User: The target is phosphopantetheine adenylyltransferase from Clostridia: MKIAVYSGTFDPVTNGHLSVLERGARLFDHVYVAVARQNYKSNLFNTEERLILLEDAVRCMANVTVEAFDGLLVDFAKEKGAVGILRGLRVITDFEYEMQMASFNKYLCPSIDTVYLTAAPEFSFVSSSMIRNIAELNGDVSAFVPSGVAEALREKYGYSDASSTPSL
The starting nanobody is: EVQLVESGGGLVQPGGSLRLSCAASGFTFALSRMSWVRQAPGKGLEWVATITLRGKNTDYVDSVKGRFTISRDNAKKSLYLQMNSLRAEDTAVYYCAKLHRESGRVESRGQGTLVTVSS

The predicted pose of the binder on its target:
């Protein structure tokens, strides 16, 4: 049984993240989406909000579990019996940083390797920071994020609308 | 499976109050717009009120504005309708409804709870 851990901030989760996760879910028998419990003041969504958004986004992926964790990612990965840590590659990631982190994680837990996957071409340019910037200006991000994220962004920035009468 | 279970209906005199509740499960409640709709005896469905994800915005049909208040508790996955100054024309079966995220159409509703306003 091949288990992987996919870590990130996910503030919010995007279709770029989901593209990487979907590819990882085909390569591994189970994937844990790991969210660090630490809340930074600059985050748009707190940990509980990010978990809800992730759980909604992956609700139809039977071999994916979303969890918060404390401490080192490698300790969480070891606890889950993971063989791999998934990382997504997009526009230039600091490759030197990625190699350094992968080396430290391997030193700390030799049984776990870091695996890099790319997003689908149509989402390779999508980042959470770009999404937050566009949504703050009331731009339509629905093509690049899960539908629950699009709803949550509109609510967060005060653009959510209850005035439409629902069709019955 | 989406489940919506309404409660709190009953018989009340004109001018009285009732509080309806709806227990939700089987979907991400906190990320769904929710509505109350009602059906008076022999009539079609009428939209009553809508609430956004965190309750920041609400809207009501004109006939209930100022008398009814929609609210939600996302931690309890519950939707509420506080009904004050009830009138005979408020007599209906009240349904809790989950809205489709993109179209805004009623996607799911419960079995309903009967409210009868009569002397």
């Amino acid at each position: 049984m091949k288990i992987a851990v996919y870590s990130g901030t996910f503030d919010p989760v995007t279709n770029g993240h989901l593209s990487v996760l979907e590819r990882g879910a085909r390569l591994f028998d189970h994937v844990y989406v790991a969210v660090a419990r630490q809340n930074y003041k600059s985050n748009l969504f707190n940990t509980e909000e990010r978990l809800i958004l992730l759980e909604d986004a992956v609700r139809c992926m039977a071999n994916v579990t979303v969890e918060a964790f404390d401490g080192l990612l490698v300790d969480f990965a070891k606890e889950k019996g993971a063989v791999g840590i998934l990382r997504g590659l997009r526009v230039i990631t600091d490759f030197e940083y990625e190699m350094q982190m992968a080396s430290f994680n391997k030193y700390l837990c030799p049984s776990i390797d870091t695996v890099y996957l790319t997003a689908a071409p149509e989402f390779s340019f999508v980042s959470s920071s770009m999404i937050r910037n566009i949504a703050e200006l009331n731009g339509d991000v629905s093509a690049f994020v899960p539908s629950g994220v699009a709803e949550a962004l509109r609510e967060k920035y005060g653009y959510s609308d209850a005035s439409s009468t629902p069709s019955l | 499976e989406v489940q919506l279970v309404e409660s709190g209906g009953g018989l009340v005199q004109p001018g009285g109050s009732l509080r309806l509740s709806c227990a939700a499960s089987g979907f991400t409640f906190a990320l769904s717009r929710m509505s109350w709709v009602r059906q008076a005896p022999g009539k079609g469905l009428e939209w009553v009120a809508t609430i956004t994800l965190r309750g920041k915005n609400t809207d009501y049909v004109d006939s209930v504005k100022g008398r009814f208040t929609i609210s939600r508790d996302n931690a309890k996955k519950s939707l509420y309708l506080q009904m004050n100054s009830l009138r005979a024309e408020d007599t209906a079966v009240y349904y809790c409804a989950k809205l489709h995220r993109e179209s805004g159409r009623v996607e799911s509703r419960g079995q309903g709870t009967l409210v009868t306003v009569s002397s």
Where do they meet?

Expert: All structures and binding effects here are computed rather than measured. The nanobody's CDR loops cover target helices bearing Glu49, Asp56, Glu151 and Glu155, while the target's tail, Ser160 to Leu168, runs past CDR2, CDR3 and the framework. Numbering is sequential along each chain and follows no antibody scheme.

User: In CDR2, Arg54 forms a salt bridge with target Glu49 and contacts Glu155. How does binding shift, if at all, with R54F?

Expert: Predicted binding shifts upward, so this variant becomes the parent sequence, the baseline for further substitutions. Phe54 keeps a backbone hydrogen bond to target Glu155 and nestles against Phe45, Glu49, Ala152, Glu155 and Lys156. Covering their nonpolar portions probably outweighs the lost salt bridge.

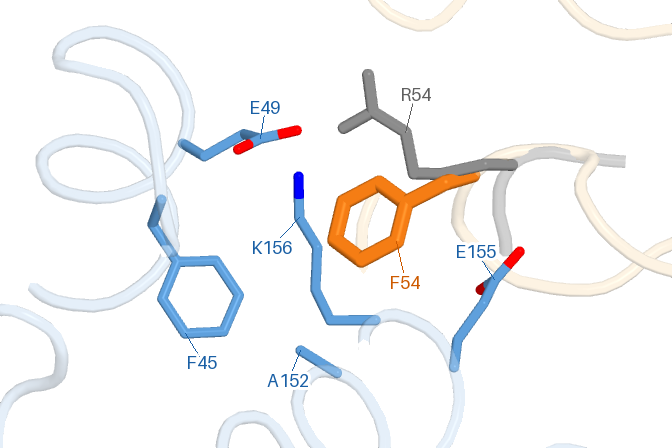
R54F is shown with the old side chain gray, the new one orange, and target Phe45, Glu49, Ala152, Glu155 and Lys156 blue. Each close-up shows one of several predicted models, with close polar atoms joined by dashes; the description keeps to bonds found in a majority of the models.

User: Thr28 in CDR1 hydrogen-bonds to target Asp56, and Asp59 in CDR2 rests on target Ala162 and Ser163. Is T28R with D59H a help, a hindrance or neither?

Expert: A large hindrance, by prediction. Arg28 gains a salt bridge to Asp56 and His59 bonds to Ser163's backbone, but binder Leu31, Phe54 and Asn57 each lose a contact. The bulkier residues may unsettle their neighbors, though neither can be blamed alone.

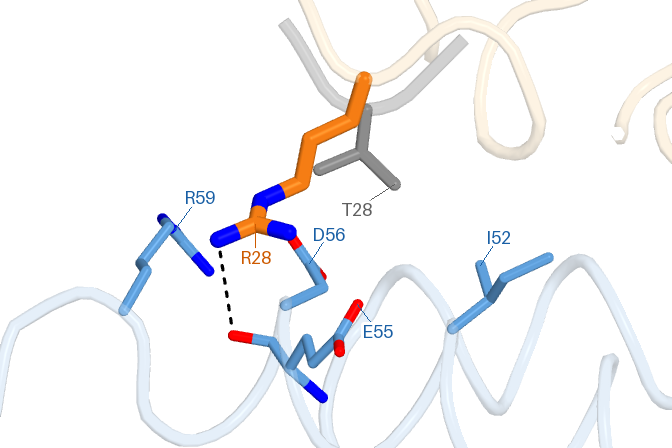
T28R is shown beside target Ile52, Glu55, Asp56 and Arg59.

User: Thr52 in CDR2 hydrogen-bonds to target Glu155 and touches Ala162. Evaluate T52S: better binder, worse or equivalent?

Expert: Equivalent as modelled, so the parent sequence stays. Ser52 gives up the packing but keeps the hydrogen bond, suggesting that the hydroxyl matters more than the methyl group.

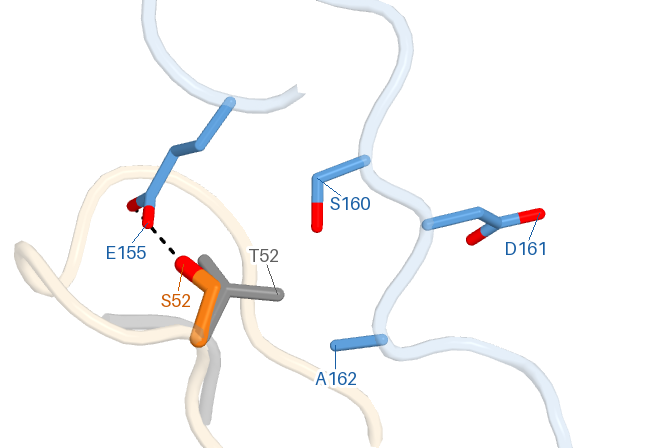
T52S is shown with target Glu155, Ser160, Asp161 and Ala162.

User: Ser35 in CDR1 grazes target Pro166, and Val106 in CDR3 pairs backbones with target Ser167. Does the variant with S35T and V106D bind more tightly or more loosely?

Expert: More loosely, in the prediction. Both positions keep their contacts, which leaves the drop largely unexplained. Binder Arg101 does come near the similarly charged target Arg59, but the substitutions' separate effects are unknown.

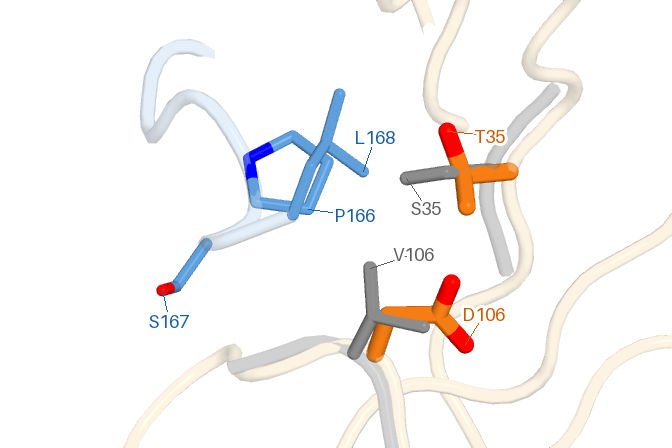
V106D and S35T are shown with target Pro166, Ser167 and Leu168.

User: Leu53 in CDR2 lies against target Glu151 and Ala152. If L53N is made, does binding suffer?

Expert: Yes, it is expected to suffer. Asn53 keeps the backbone bond to target Glu155 but loses the packing, and binder Arg101 trades its salt bridge with target Asp56 for one with Glu151. A polar amide probably covers this helix face less well than leucine.

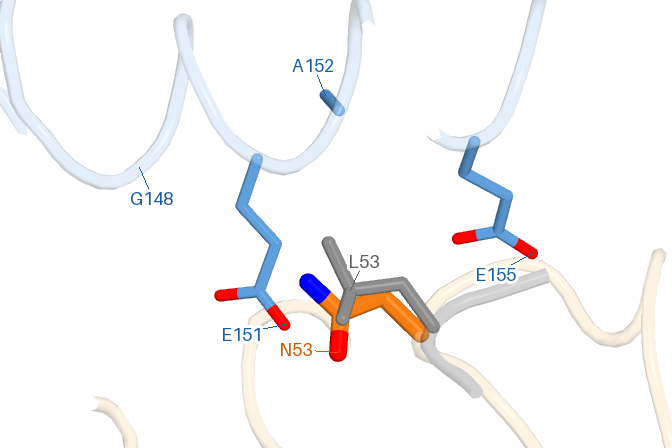
L53N is shown against target Gly148, Glu151, Ala152 and Glu155.

User: Thr50 in CDR2 touches target Ala162. Does T50W shift binding?

Expert: Computed binding shifts downward. Trp50 reaches target Ser163 and Pro166, while binder Thr52 and Asp59 lose packing against the tail. The large ring may push the tail out of its resting place.

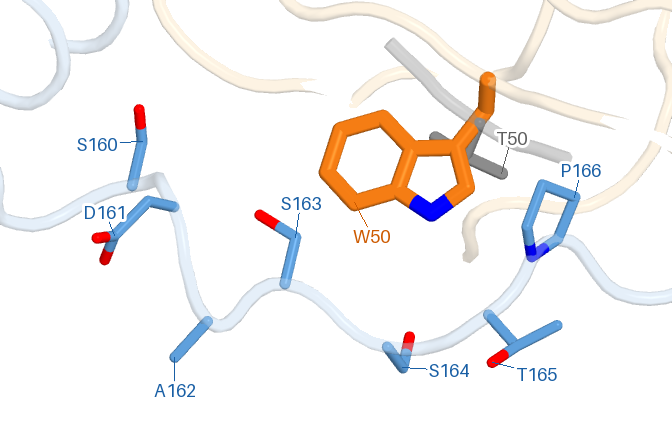
T50W is shown along the target's tail from Ser160 to Pro166.

User: Arg33 in CDR1 only brushes target Glu151 and Asp161. What is the verdict on R33N?

Expert: A predicted hindrance, although Asn33 gains a hydrogen bond to Glu151. A positive charge near these acidic residues may be useful even without close contact.

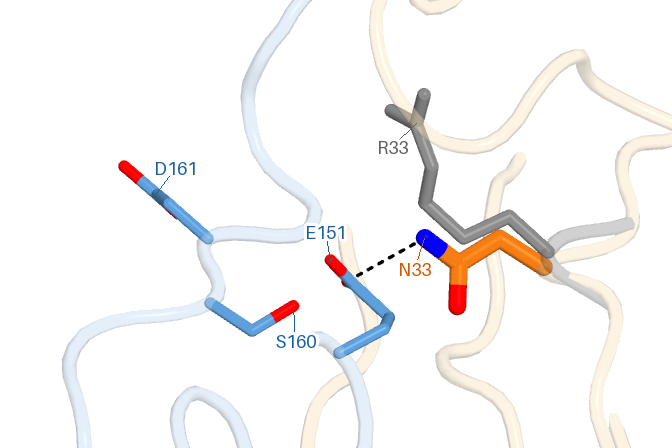
R33N is shown near target Glu151, Ser160 and Asp161.

User: Ser32 in CDR1 has no lasting target contact, and Gly104 in CDR3 skims target Pro166 and Ser167. Is S32H with G104N better, worse or equivalent?

Expert: A better binder by prediction, and both substitutions enter the parent sequence. His32 still has no stable partner. Asn104 hydrogen-bonds to the backbones of target Ser164 and Thr165, lies against Ser164 and Pro166, and pairs its own backbone with Ser167. A firmer hold on the tail is a plausible reason, but neither substitution is tested alone.

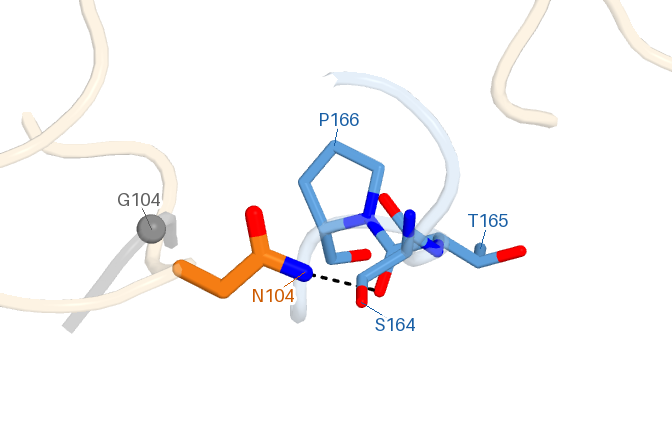
G104N is shown with target Ser164, Thr165 and Pro166.

User: Binder Thr52 bonds to target Glu155, and Phe54 occupies the patch around target Phe45. Does T52S with F54W tighten or loosen binding?

Expert: It loosens modelled binding. Ser52 keeps its hydrogen bond and Trp54 touches the same residues as phenylalanine, but binder Gly55 and Lys56 lose their backbone bonds to Glu155. Since T52S alone is neutral in an earlier parent sequence, the likelier cause is the larger ring displacing the loop.

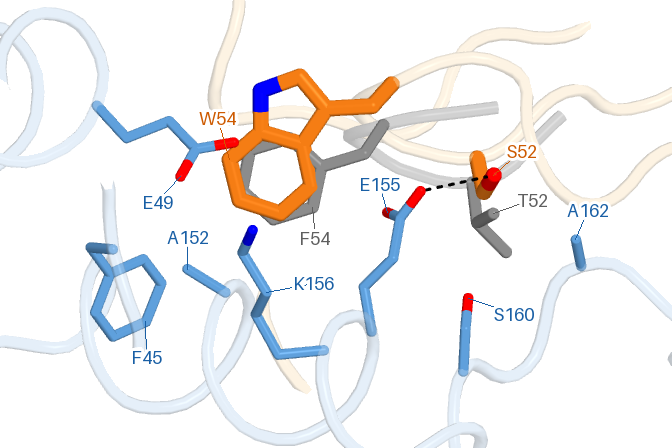
F54W and T52S are shown with target residues including Phe45, Glu49, Glu155 and Ala162.

User: Arg101 in CDR3 forms a salt bridge with target Asp56, hydrogen-bonds to Ser147 and sits near Arg59. Would binding suffer with R101Q?

Expert: Yes, predicted binding suffers. Gln101 keeps a hydrogen bond to Ser147 but loses the salt bridge and the bond to that serine's backbone. Those interactions apparently outweigh any repulsion from Arg59.

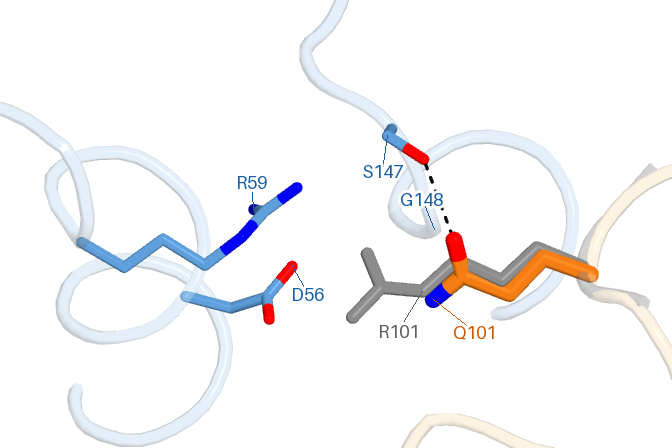
R101Q is shown with target Asp56, Arg59, Ser147 and Gly148.

User: Binder Asp59 rests on target Ala162 and Ser163. How does binding shift with D59Q?

Expert: It doesn't shift appreciably in the prediction, and Asp59 stays. Gln59 touches the same residues, so a negative charge seems unnecessary here.

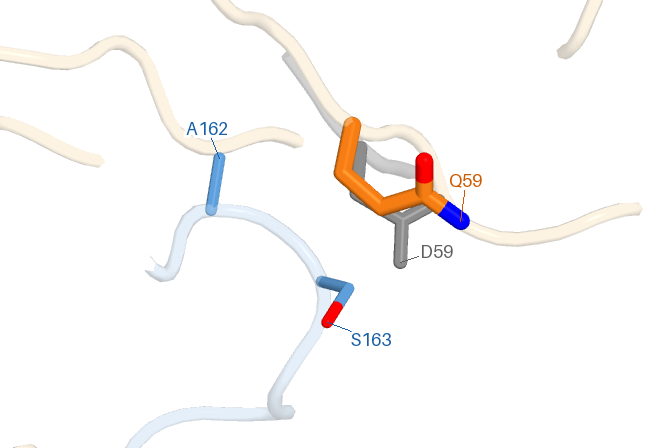
D59Q is shown beside target Ala162 and Ser163.

User: Arg105 in CDR3 makes only glancing contact with target Ser167. Does R105N help or hinder?

Expert: Neither, really, as computed. Asn105 adds a hydrogen bond to Ser167, which may merely replace one with water. The parent sequence keeps Arg105.

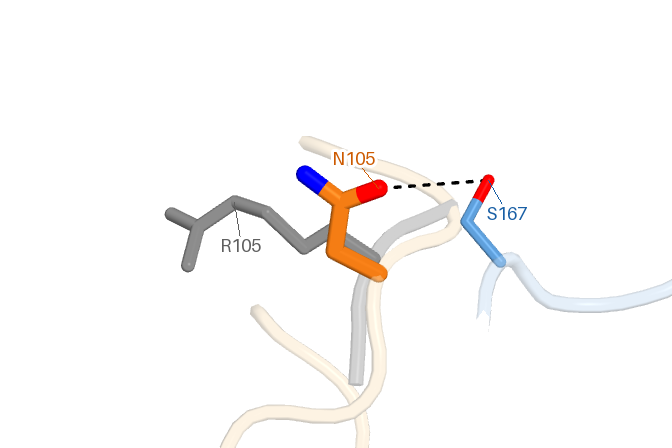
R105N is shown next to target Ser167.

User: Return to binder Arg101, with its links to target Asp56 and Ser147. Is R101G better, worse or equivalent?

Expert: A far worse binder, by prediction. Gly101 holds no consistent contact with the target. Losing both the salt bridge and the hydrogen bonds probably explains the fall, and glycine may also make CDR3 floppier.

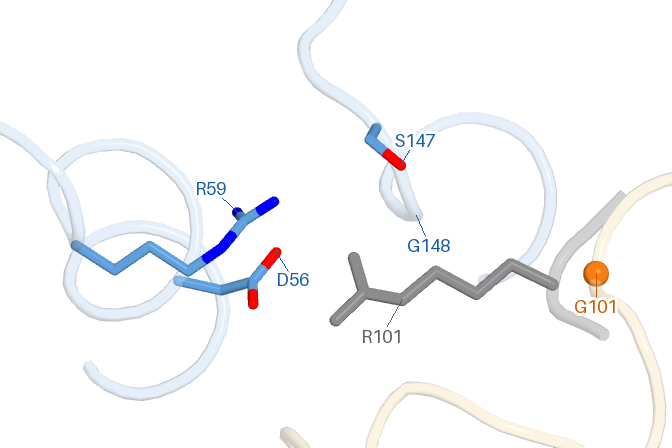
R101G is shown near target Asp56, Arg59, Ser147 and Gly148.

User: Binder Asn104 contacts the target's tail from Ser164 to Ser167. Does N104D bind more tightly or more loosely?

Expert: Neither; it is expected to bind about as well, and Asn104 stays. Asp104 hydrogen-bonds to Ser164 and keeps the backbone pairing with Ser167. That pairing may matter more than asparagine's other contacts.

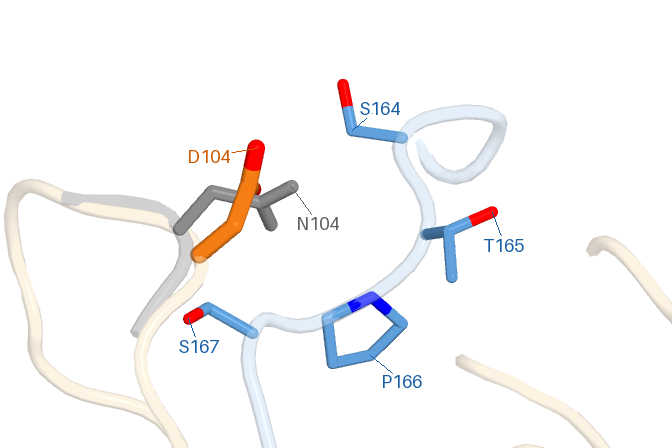
N104D is shown with target Ser164, Thr165, Pro166 and Ser167.

User: Binder Asp59 touches target Ala162 and Ser163, while Arg101 pairs with target Asp56. If D59S and R101Y are made together, does binding suffer?

Expert: Yes, computed binding suffers greatly. Ser59 keeps its packing and adds a bond to Ala162's backbone. Tyr101 hydrogen-bonds to Asp56 and leans on target Ser147 and Gly148, but cannot form a salt bridge. The other Arg101 variants point to that loss as a cause, although a share for D59S cannot be excluded.

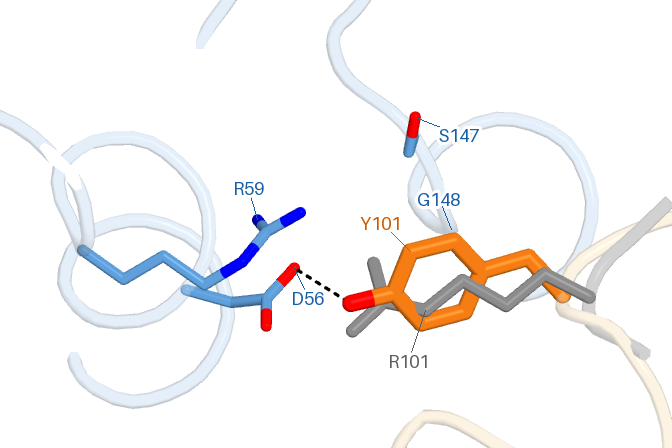
R101Y is shown among target Asp56, Arg59, Ser147 and Gly148.

User: Binder Leu53 covers target Glu151 and Ala152. Which way, if any, does L53I shift binding?

Expert: Downward, as modelled. Ile53 retains the same partners, including the backbone bond to target Glu155, so the contacts offer no explanation. Branching closer to the backbone may fit this spot less comfortably.

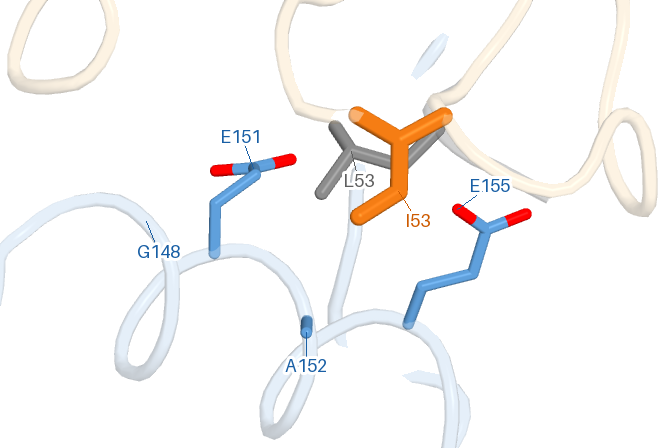
L53I is shown against target Gly148, Glu151, Ala152 and Glu155.

User: His100 in CDR3 has no persistent contact with the target. Is H100A a help, a hindrance or neither?

Expert: A predicted help, and it joins the parent sequence. Ala100 has no regular partner either, but binder Arg33 gains a salt bridge with target Glu151, and binder Glu102 gains hydrogen bonds to target Gly148 and Glu151. Removing the ring may let these residues settle against the helix.

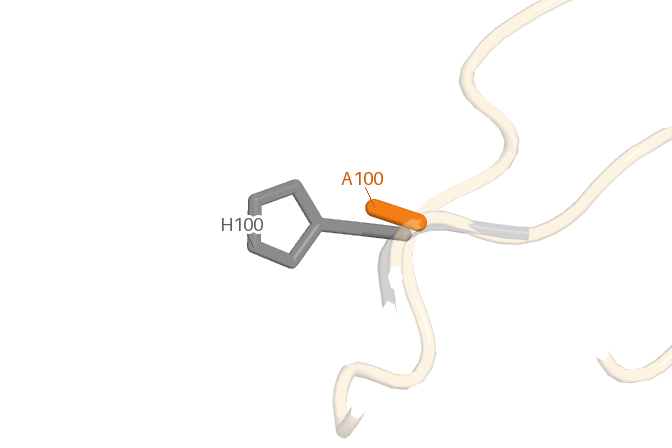
H100A is shown with no target residue close enough to be drawn.

User: Binder Asn104 now lies against target Ser164 and Pro166 and bonds to Thr165 and Ser167. How does N104S rate: better, worse or equivalent?

Expert: Equivalent in the prediction, so Asn104 remains. Ser104 keeps only the backbone pairing with Ser167, again suggesting that the amide is dispensable. A new salt bridge between binder Glu102 and target Arg154 may also compensate.

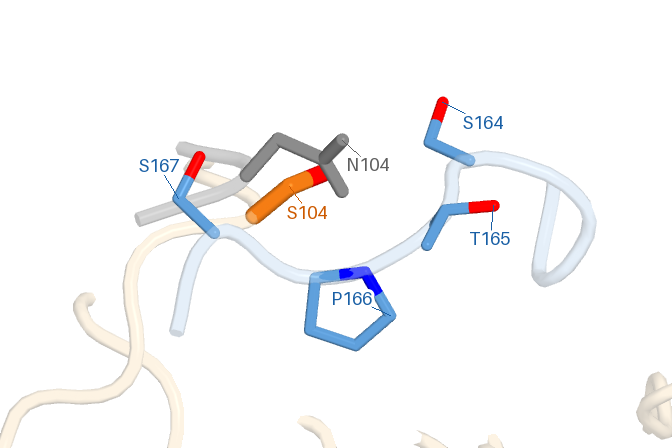
N104S is shown with target Ser164, Thr165, Pro166 and Ser167.

User: Which variant ranks highest overall?

Expert: The one carrying R54F, S32H, G104N and H100A. It is predicted to bind far better than the start, and its interface is modelled with confidence.
Its sequence is: EVQLVESGGGLVQPGGSLRLSCAASGFTFALHRMSWVRQAPGKGLEWVATITLFGKNTDYVDSVKGRFTISRDNAKKSLYLQMNSLRAEDTAVYYCAKLARESNRVESRGQGTLVTVSS

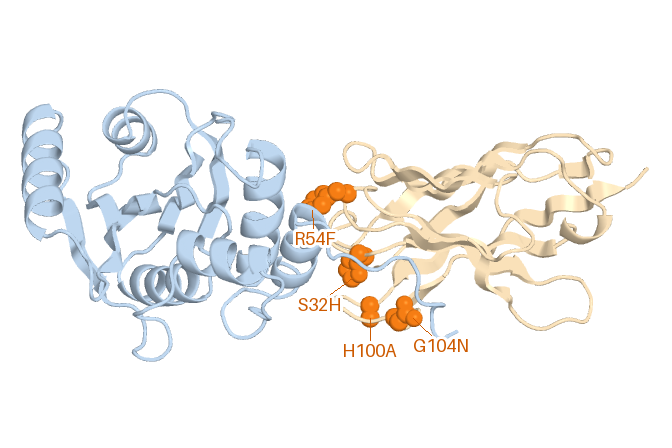
The whole final complex is shown with the target pale blue, the binder pale orange, and side chains that differ from the start as orange spheres.

User: What does this target want from a binder?

Expert: Against the helices, the predictions favor closely fitted nonpolar side chains in CDR2: leucine at 53 over target Glu151 and Ala152, and phenylalanine at 54 beside target Phe45. A hydroxyl at binder position 52 and the backbone from 53 to 56 hold target Glu155. They also favor arginine at binder positions 101 and 33, facing target Asp56 and Glu151, and a small alanine at 100.

Along the target's tail, they favor backbone pairing with Ser167 from binder positions 104 and 106, supported by packing from binder Val37, Trp47 and Leu99. Asparagine, aspartate and serine serve about equally at 104, while glutamine at 59 and asparagine at 105 are tolerated.

In the binder, the predictions disfavor removing Arg33 or Arg101, replacing Leu53 even with isoleucine, and placing tryptophan at 50 or, probably, 54. The pairs T28R with D59H and S35T with V106D also lower predicted binding. An added hydrogen bond or salt bridge is a poor guide by itself, so each substitution is best judged together with what its neighbors gain or lose.